User: The target is a PadR family transcriptional regulator from Candidatus Parcubacteria bacterium, and the binder is a small helical protein.

Target sequence: MEPFERFKKLNTEGNLWIYLLSLGKETVNEEEVRQIIFERFGFLPGSFLLKRVIHRLKNQGYLQTQKYKGKSAFKTTEKGEKELEKMKNFCQELLQKI

Starting binder, the first parent: GIFDDVVEEMLKAVPPKHREIYRAVAKEAKRRVEAKGLKLETVSVDKFVEIFLEVYNELRKKYNANIDDDRVKSFGKALIEDAKEKYAAAANQ

Backbone model:
Amino acid sequence: MEPFERFKKLNTEGNLWIYLLSLGKETVNEEEVRQIIFERFGFLPGSFLLKRVIHRLKNQGYLQTQKYKGKSAFKTTEKGEKELEKMKNFCQELLQKI
Amino acid sequence: GIFDDVVEEMLKAVPPKHREIYRAVAKEAKRRVEAKGLKLETVSVDKFVEIFLEVYNELRKKYNANIDDDRVKSFGKALIEDAKEKYAAAANQ
């Protein structure tokens, strides 16, 4: 596998938390999240992986459970926003150095 | 069956204009996996995605489709992975 193809795999499905925390800045219906990721970012996460990552992020305090018109949803917490900011700063510094 | 149900669920995540081509590709990819003596439950993800993309490229002109190859591969990967999870869950019931 070419190095860049490996980088894309590791930084799409392998780092789903980035996309989930970004989308959750606005309340997100869980049933729509796969469609939104596919439309915006061009990859389709597996449904079982997606459920596990969302659950883990909620347990760790990066996402919070929401209800929207009786359906399951989530929103990014302040802790989650800080974590996303760390990632953004890391990426910006990396791009400056390479 | 299980595979067909997963296909229909995943089609909800794609634009309506692409649903017929994805459905057609999934159907033919399943047929080819089975024709090779392989099972959907155990076929490698890489092998399934290879077949899925091959079928897409053969059918795209018929459906007047111009979907990026990376998106097609991603759909195929998610499809077989979700199907495998569902097959495994059914076997444990």
């Amino acid at each position: 596998m070419e190095p860049f193809e490996r980088f894309k795999k590791l930084n799409t499905e392998g780092n789903l938390w980035i996309y989930l925390l970004s989308l959750g800045k606005e309340t997100v219906n869980e049933e729509e999240v796969r469609q939104i990721i596919f439309e915006r970012f061009g990859f389709l996460p597996g449904s079982f992986l997606l459920k596990r990552v969302i659950h883990r992020l909620k347990n760790q305090g990066y996402l919070q459970t929401q209800k929207y018109k009786g359906k399951s949803a989530f929103k990014t917490t302040e802790k989650g926003e800080k974590e996303l900011e760390k990632m953004k700063n890391f990426c910006q510094e990396l791009l400056q150095k390479i | 069956g299980i595979f067909d149900d997963v296909v229909e669920e995943m089609l909800k995540a794609v634009p309506p204009k692409h649903r017929e081509i994805y459905r057609a590709v999934a159907k033919e990819a399943k047929r080819r996996v089975e024709a090779k003596g392989l099972k959907l439950e155990t076929v490698s993800v890489d092998k399934f995605v290879e077949i899925f993309l091959e079928v897409y490229n053969e059918l795209r002109k018929k459906y007047n489709a111009n979907i990026d190859d990376d998106r097609v591969k991603s759909f195929g990967k998610a499809l077989i992975e979700d199907a495998k999870e569902k097959y495994a869950a059914a076997a444990n019931q």

Every statement about binding here is read from predicted structures; nothing has been measured in a lab. The first mutant is E85L, in helix 4 of the binder. How does trading this acid for a greasy side chain turn out?

Advisor: E85L is predicted to bind more weakly than the parent. In the parent, the binder's E85 lies against the target's F48, and L85 still does. The contact survives, so the contact list doesn't explain the drop. All it shows is that a greasy side chain beside this aromatic ring brings no predicted gain here. The parent stays as it was.

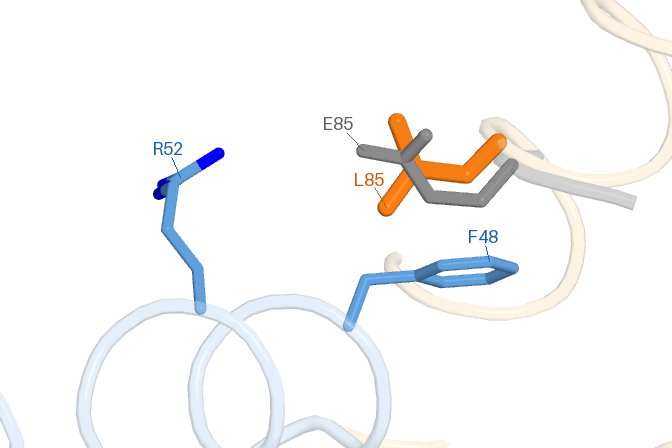
E85L, with the old side chain in gray, the new one in orange and the target's F48 and R52 in blue. Each close-up shows one of several predicted models, with close polar atoms joined by dashes; the text follows the consensus of the predictions, so the two can differ.

User: Next is R71M, also in helix 4. Methionine is long and flexible like arginine, but has no charge. What happens?

Advisor: Predicted binding is reduced, so the parent is unchanged. The binder's R71 does two things: its side chain hydrogen-bonds to the backbone of the target's F38, and it packs against that same residue. M71 keeps the packing and loses the hydrogen bond. Methionine's side chain can't replace such a polar contact, which probably accounts for the loss.

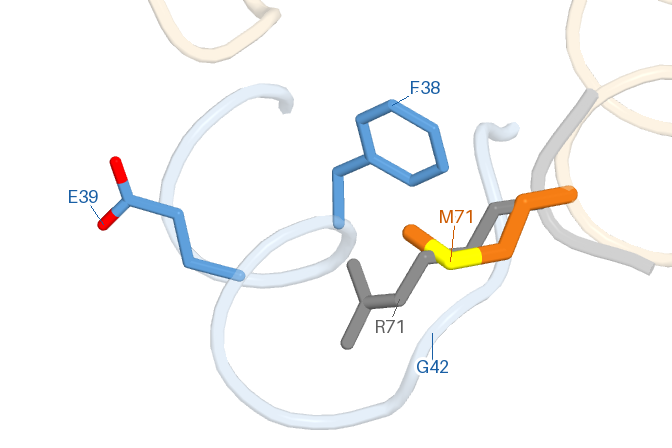
R71M, with the target's F38, E39 and G42.

User: What about R71F, which puts an aromatic ring at the same position, near the target's F38?

Advisor: The predicted effect is strongly negative, a larger drop than with methionine, and R71 stays. The model no longer places the binder with confidence, so there are no contacts to read for F71. Like methionine, phenylalanine can't make arginine's hydrogen bond to the F38 backbone. Its rigid, bulky ring may also fit poorly, though that is only an inference.

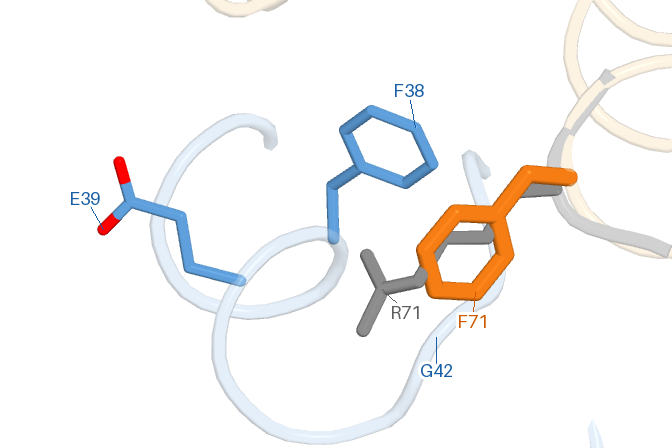
R71F, with the target's F38, E39 and G42.

User: Then D82L, further along helix 4, where a small acid becomes a greasy side chain. Is that better or worse?

Advisor: D82L is predicted to bind more weakly, and the parent keeps its aspartate. D82 is a busy residue in the parent. It forms a salt bridge with the target's R34, hydrogen-bonds to both the backbone and the side chain of S47, and packs on G46 and S47. In the mutant the binder settles in a different pose, where L82 only grazes F38. Leucine has no charge to offer R34, a likely reason the original arrangement is lost.

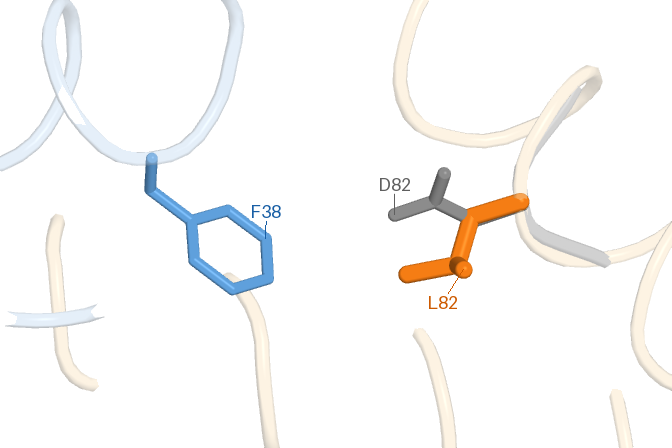
D82L, with the parent binder laid onto the mutant's pose and the target's F38 shown.

User: Back to position 71 for R71E, which swaps the positive charge for a negative one. How does it fare?

Advisor: It is predicted to bind much more weakly, so arginine remains in the parent. Again no confident placement of the binder emerges, and nothing can be said about what E71 touches. Glutamate is polar, so polarity alone evidently isn't enough here. The likely problem is the loss of arginine's positively charged, hydrogen-bonding end, with a negative charge in its place.

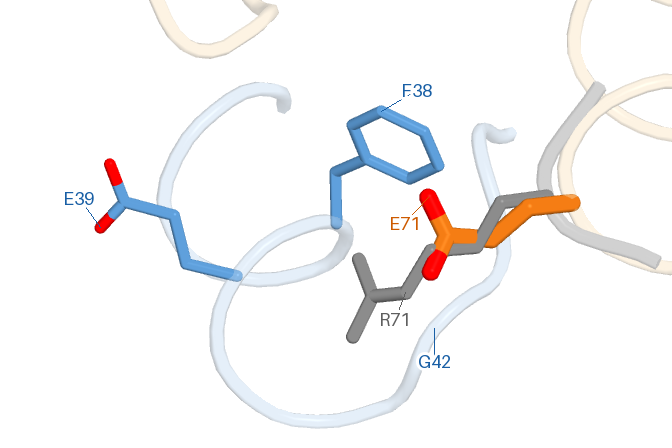
R71E, with the target's F38, E39 and G42.

User: E85N returns to position 85. Asparagine is shorter than glutamate and uncharged, but still polar. Does it matter?

Advisor: Hardly: predicted binding is about the same, and the parent carries on with E85. N85 packs on the target's F48 just as E85 does. In this parent E85 has no salt bridge to lose, which may be why removing its charge costs nothing. Taken with E85L, the result hints that a polar side chain suits this spot better than a greasy one.

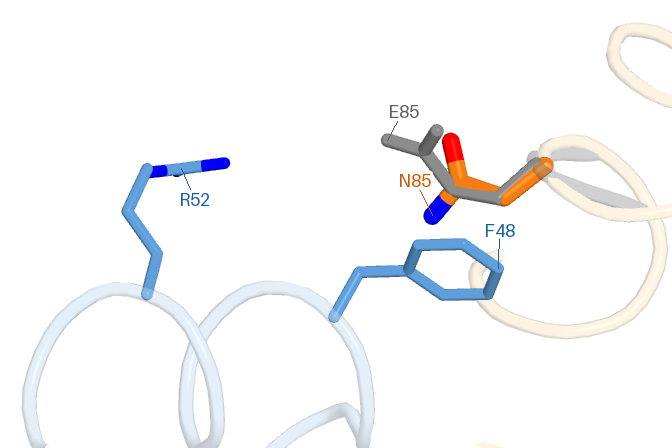
E85N, with the target's F48 and R52.

User: Now a loop residue near the start of the binder: V14S, a greasy side chain replaced by a small polar one. What is the outcome?

Advisor: Predicted binding is reduced, and V14 is retained. Valine packs on the target's F38, while S14 makes only slight contact with it. Serine offers less greasy surface to an aromatic ring, the probable cause of the loss. There are shifts elsewhere too: the binder's M10 now packs on the target's L44, while F75 gives up its own packing on L44.

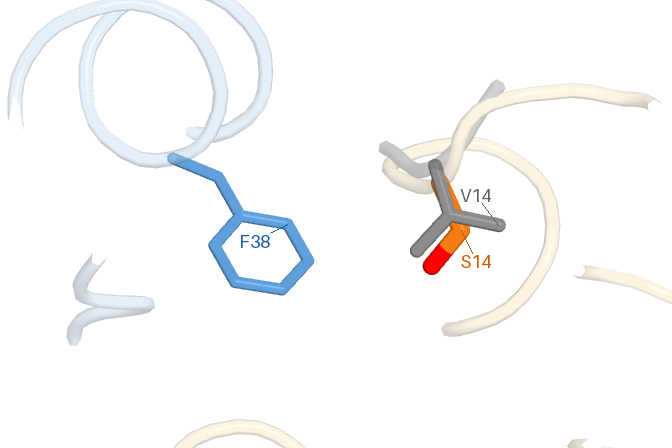
V14S, with the target's F38.

User: D82W puts the largest side chain of all where the small aspartate sits. Can the interface take it?

Advisor: Not according to the model: D82W is predicted to bind far more weakly, and D82 stays. The binder has no confidently predicted position, so W82 has no contacts to report. What the parent has at this position is clear, though: the salt bridge with the target's R34 and the hydrogen bonds to S47. Tryptophan can't supply the negative charge, and its bulk may be a further burden.

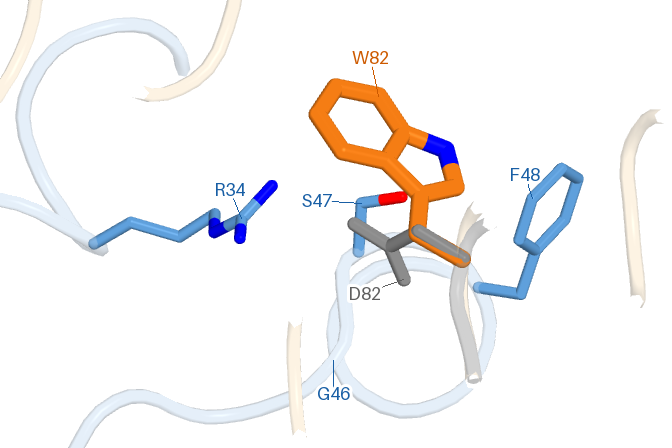
D82W laid onto the parent's pose, with the target's R34, G46, S47 and F48.

User: E81P is next, one position before D82. In the parent, E81 sits near the target's E13, and both are negative. Proline removes that charge, but it also goes into a helix. Which wins?

Advisor: The predicted effect is strongly negative, and the parent keeps E81. Any relief from the like charges is outweighed, and the binder can no longer be placed with confidence. Proline commonly disrupts helices, and helix 4 carries most of this binder's contacts, so damage to the helix is the likeliest reason. The result says little about whether another uncharged residue would work here.

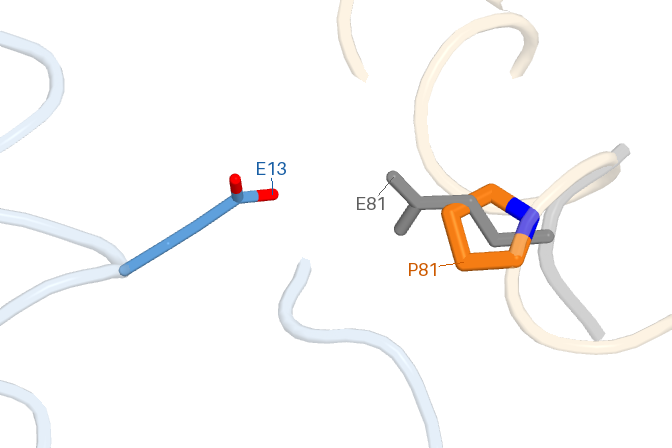
E81P, with the target's E13.

User: K86L, near the end of the contacts made by helix 4, replaces a charged side chain with a greasy one. What does it do?

Advisor: K86L is predicted to bind more tightly, and it becomes the new parent. The binder's K86 packs on the target's F48, and L86 does the same. A greasy side chain is a more natural partner for an aromatic ring than a charged one, which fits the gain. The neighbouring E85 also picks up a salt bridge with the target's R52, so the improvement may not come from L86's own contact alone.

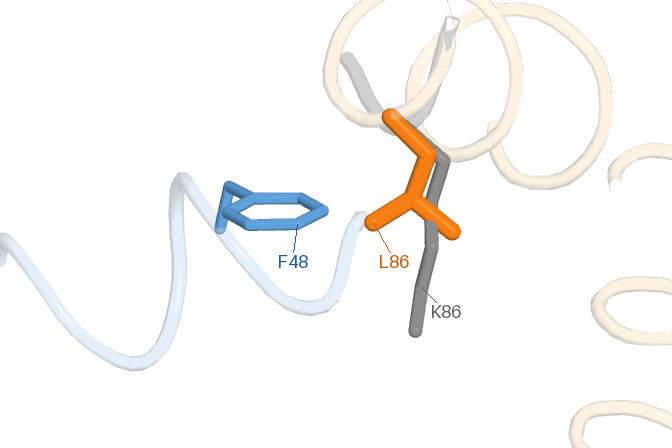
K86L, with the target's F48.

User: From the K86L parent, M10S changes a residue in helix 1 from long and greasy to small and polar. Does that cost anything?

Advisor: No, predicted binding is improved, and M10S joins K86L in the parent. M10 makes only slight contact with the target's R34 and L44, so there is little to lose. S10 still brushes R34, and the binder's A13 now packs on R34 as well. Perhaps the smaller side chain lets that part of the binder sit closer, but these contacts are modest and don't fully explain the gain.

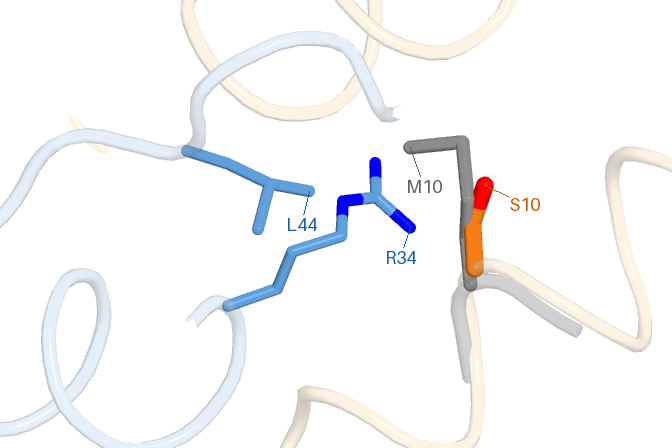
M10S, with the target's R34 and L44.

User: With both mutations in the parent, A78V adds a little greasy bulk in helix 4, facing the target's L44. Is it useful?

Advisor: Predicted binding is essentially unchanged, so the parent keeps A78. Alanine packs on L44; V78 does too, and reaches G46 as well. The extra contact brings no predicted benefit. The position seems to have room for a slightly larger side chain without rewarding it.

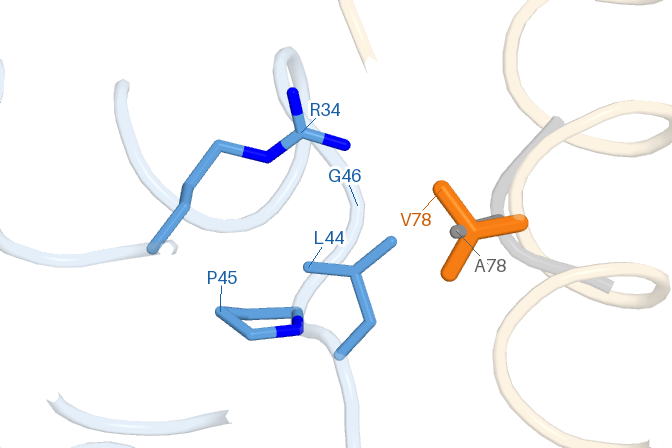
A78V, with the target's R34, L44, P45 and G46.

User: S74P puts a proline in the middle of helix 4. What becomes of the interface?

Advisor: The mutant is predicted to bind far more weakly, and S74 stays. In the parent, S74 packs on the target's F43, and its side chain hydrogen-bonds to the backbone of L44. P74 has neither contact and packs on F38 instead. The damage spreads along the binder: D70 loses its salt bridge with K8, R71 its packing on G42, and F75 its packing on L44. Proline can't make serine's hydrogen bond, and it probably disturbs the helix too.

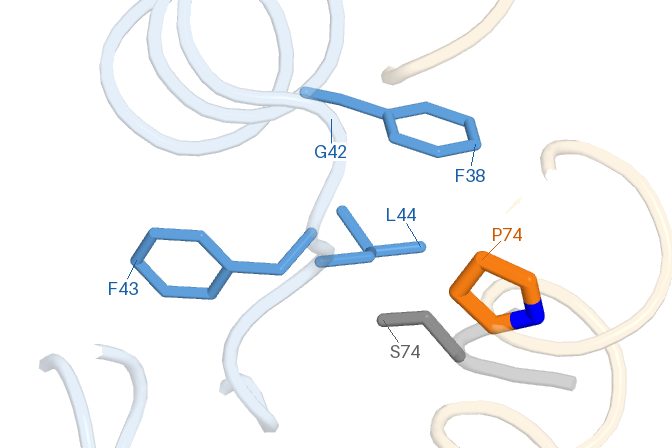
S74P, with the target's F38, G42, F43 and L44.

User: V14Y places an aromatic ring against the target's F38. Does the larger surface help?

Advisor: The reverse: predicted binding is greatly reduced, and valine remains. Y14 still packs on F38, so the intended neighbour isn't lost. What disappears is the packing of the binder's A13 on the target's R34. Tyrosine is much larger than valine, and its bulk may push this stretch of the binder out of place.

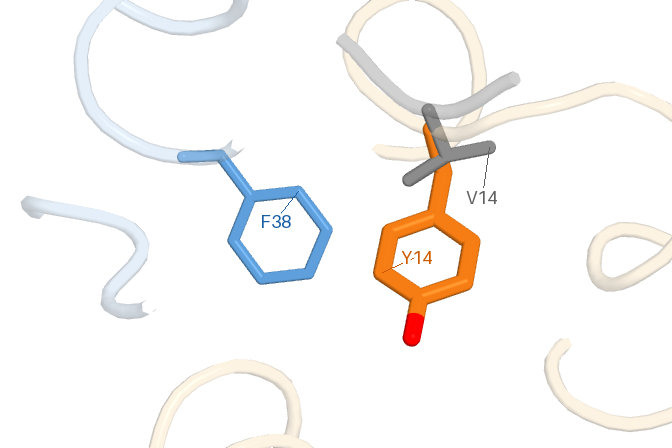
V14Y, with the target's F38.

User: D70V swaps an acid at the start of the helix 4 contacts for a greasy residue of similar size. What follows?

Advisor: D70V is predicted to bind more weakly, so D70 is kept. The binder's D70 forms a salt bridge with the target's K8. V70 has no charge to do that, and it makes only marginal contact with G42. Losing the charge pair is the simplest explanation.

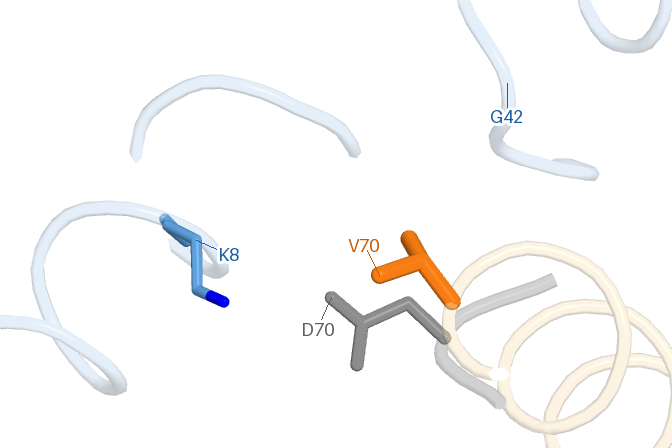
D70V, with the target's K8 and G42.

User: K77N also removes a charge. K77 pairs with the target's E13, but it lies close to K9, which is positive like itself. Which matters more?

Advisor: Neither, it seems: predicted binding is about the same, and K77 stays in the parent. N77 gives up the salt bridge and the packing on E13, and it only skims K9 and E13. Losing a favourable pair while easing a like-charge contact may roughly cancel out. In any case, this salt bridge appears to add little.

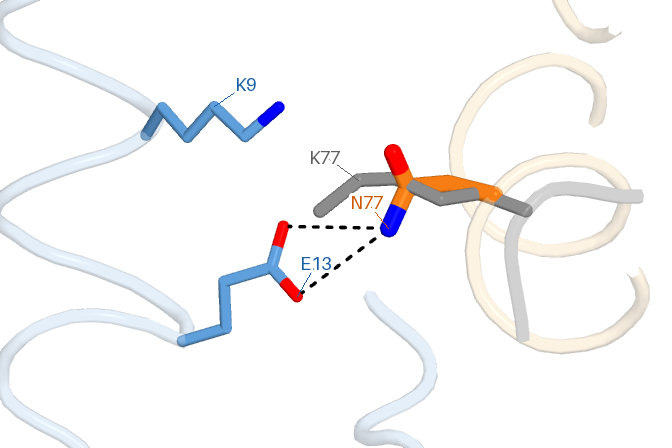
K77N, with the target's K9 and E13.

User: S74D keeps position 74 polar and fairly small but adds a negative charge. Is that tolerated?

Advisor: No, the predicted effect is strongly negative, and serine remains. D74 only grazes the target's F38, G42, F43 and L44, and the hydrogen bond to the L44 backbone is gone. Other contacts go with it: A13 on Q35, the salt bridge between D70 and K8, and R71 on G42. The added charge, beside mostly greasy target residues, is a plausible cause.

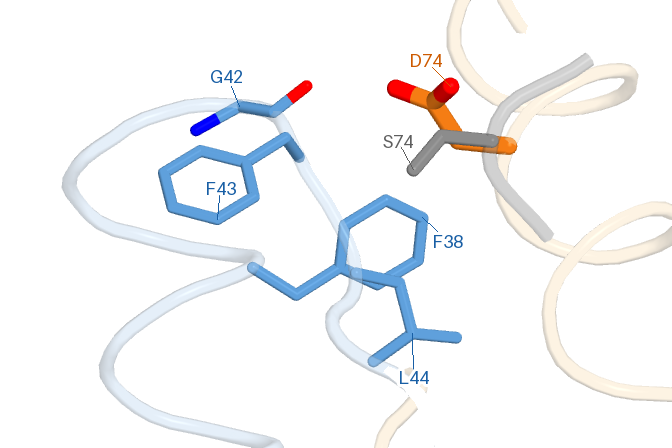
S74D, with the target's F38, G42, F43 and L44.

User: V14L is a gentler change at position 14, greasy for greasy and only slightly larger. How does it compare with the parent?

Advisor: It is predicted to bind more weakly, and V14 stays. L14 keeps its packing on the target's F38, but A13 again loses its packing on R34, as it does in V14Y. Even a modest increase in size seems unwelcome here.

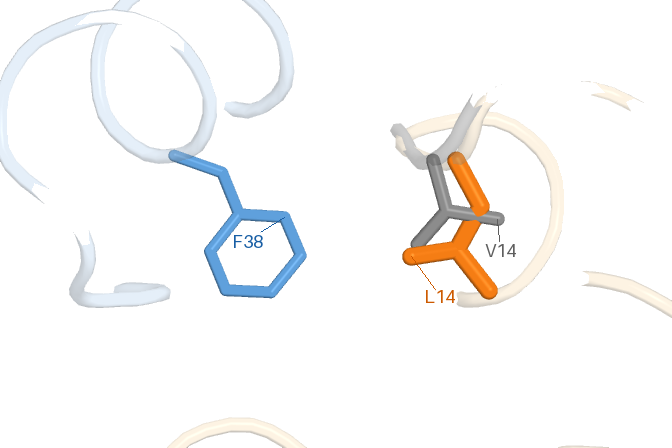
V14L, with the target's F38.

User: Which design comes out best, and what does this target want from a binder?

Advisor: The best is the starting binder with K86L and M10S, predicted to bind much more tightly than the original.

Final design: GIFDDVVEESLKAVPPKHREIYRAVAKEAKRRVEAKGLKLETVSVDKFVEIFLEVYNELRKKYNANIDDDRVKSFGKALIEDAKELYAAAANQ

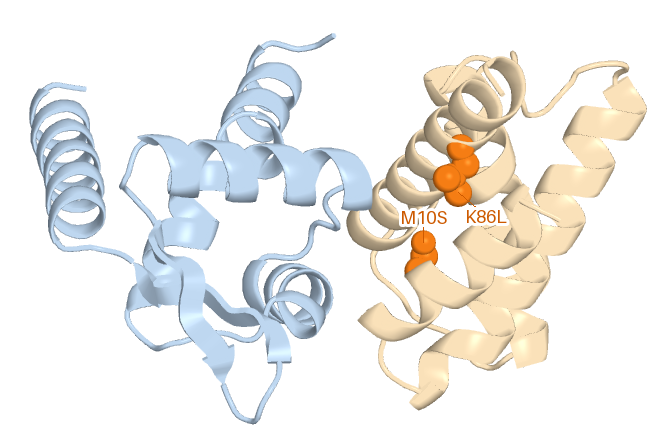
The whole final complex, with the target in pale blue, the binder in pale orange and the side chains that differ from the start as orange spheres.

The predictions favor a binder whose helix 4 lies along the target with specific polar contacts. Position 71 wants arginine, which hydrogen-bonds to the F38 backbone; methionine, phenylalanine and glutamate all do worse. Position 82 wants aspartate, to pair with R34 and hydrogen-bond to S47, and neither leucine nor tryptophan replaces it. Position 70 favors an acid facing K8, judging from valine alone. Position 74 favors serine, small and uncharged, with its hydrogen bond to the L44 backbone.

Greasy contacts need the right size and place. Position 14 favors valine against F38: serine is too small and polar, while leucine and tyrosine appear too large. Position 86 favors leucine over lysine against F48, though the salt bridge from E85 to R52 that appears alongside it may share the credit. Next door, position 85 accepts glutamate or asparagine but not leucine, at least while K86 is present. At position 10, serine is preferred to methionine, for reasons the contacts only partly show.

Some positions are forgiving: 78 takes alanine or valine, and 77 takes lysine or asparagine. A13 and F75 also touch the target, but no mutation tests them directly. The things to avoid are proline within helix 4, as at 74 and 81, a negative charge at 71 or 74, and bulky side chains at 14 or 82.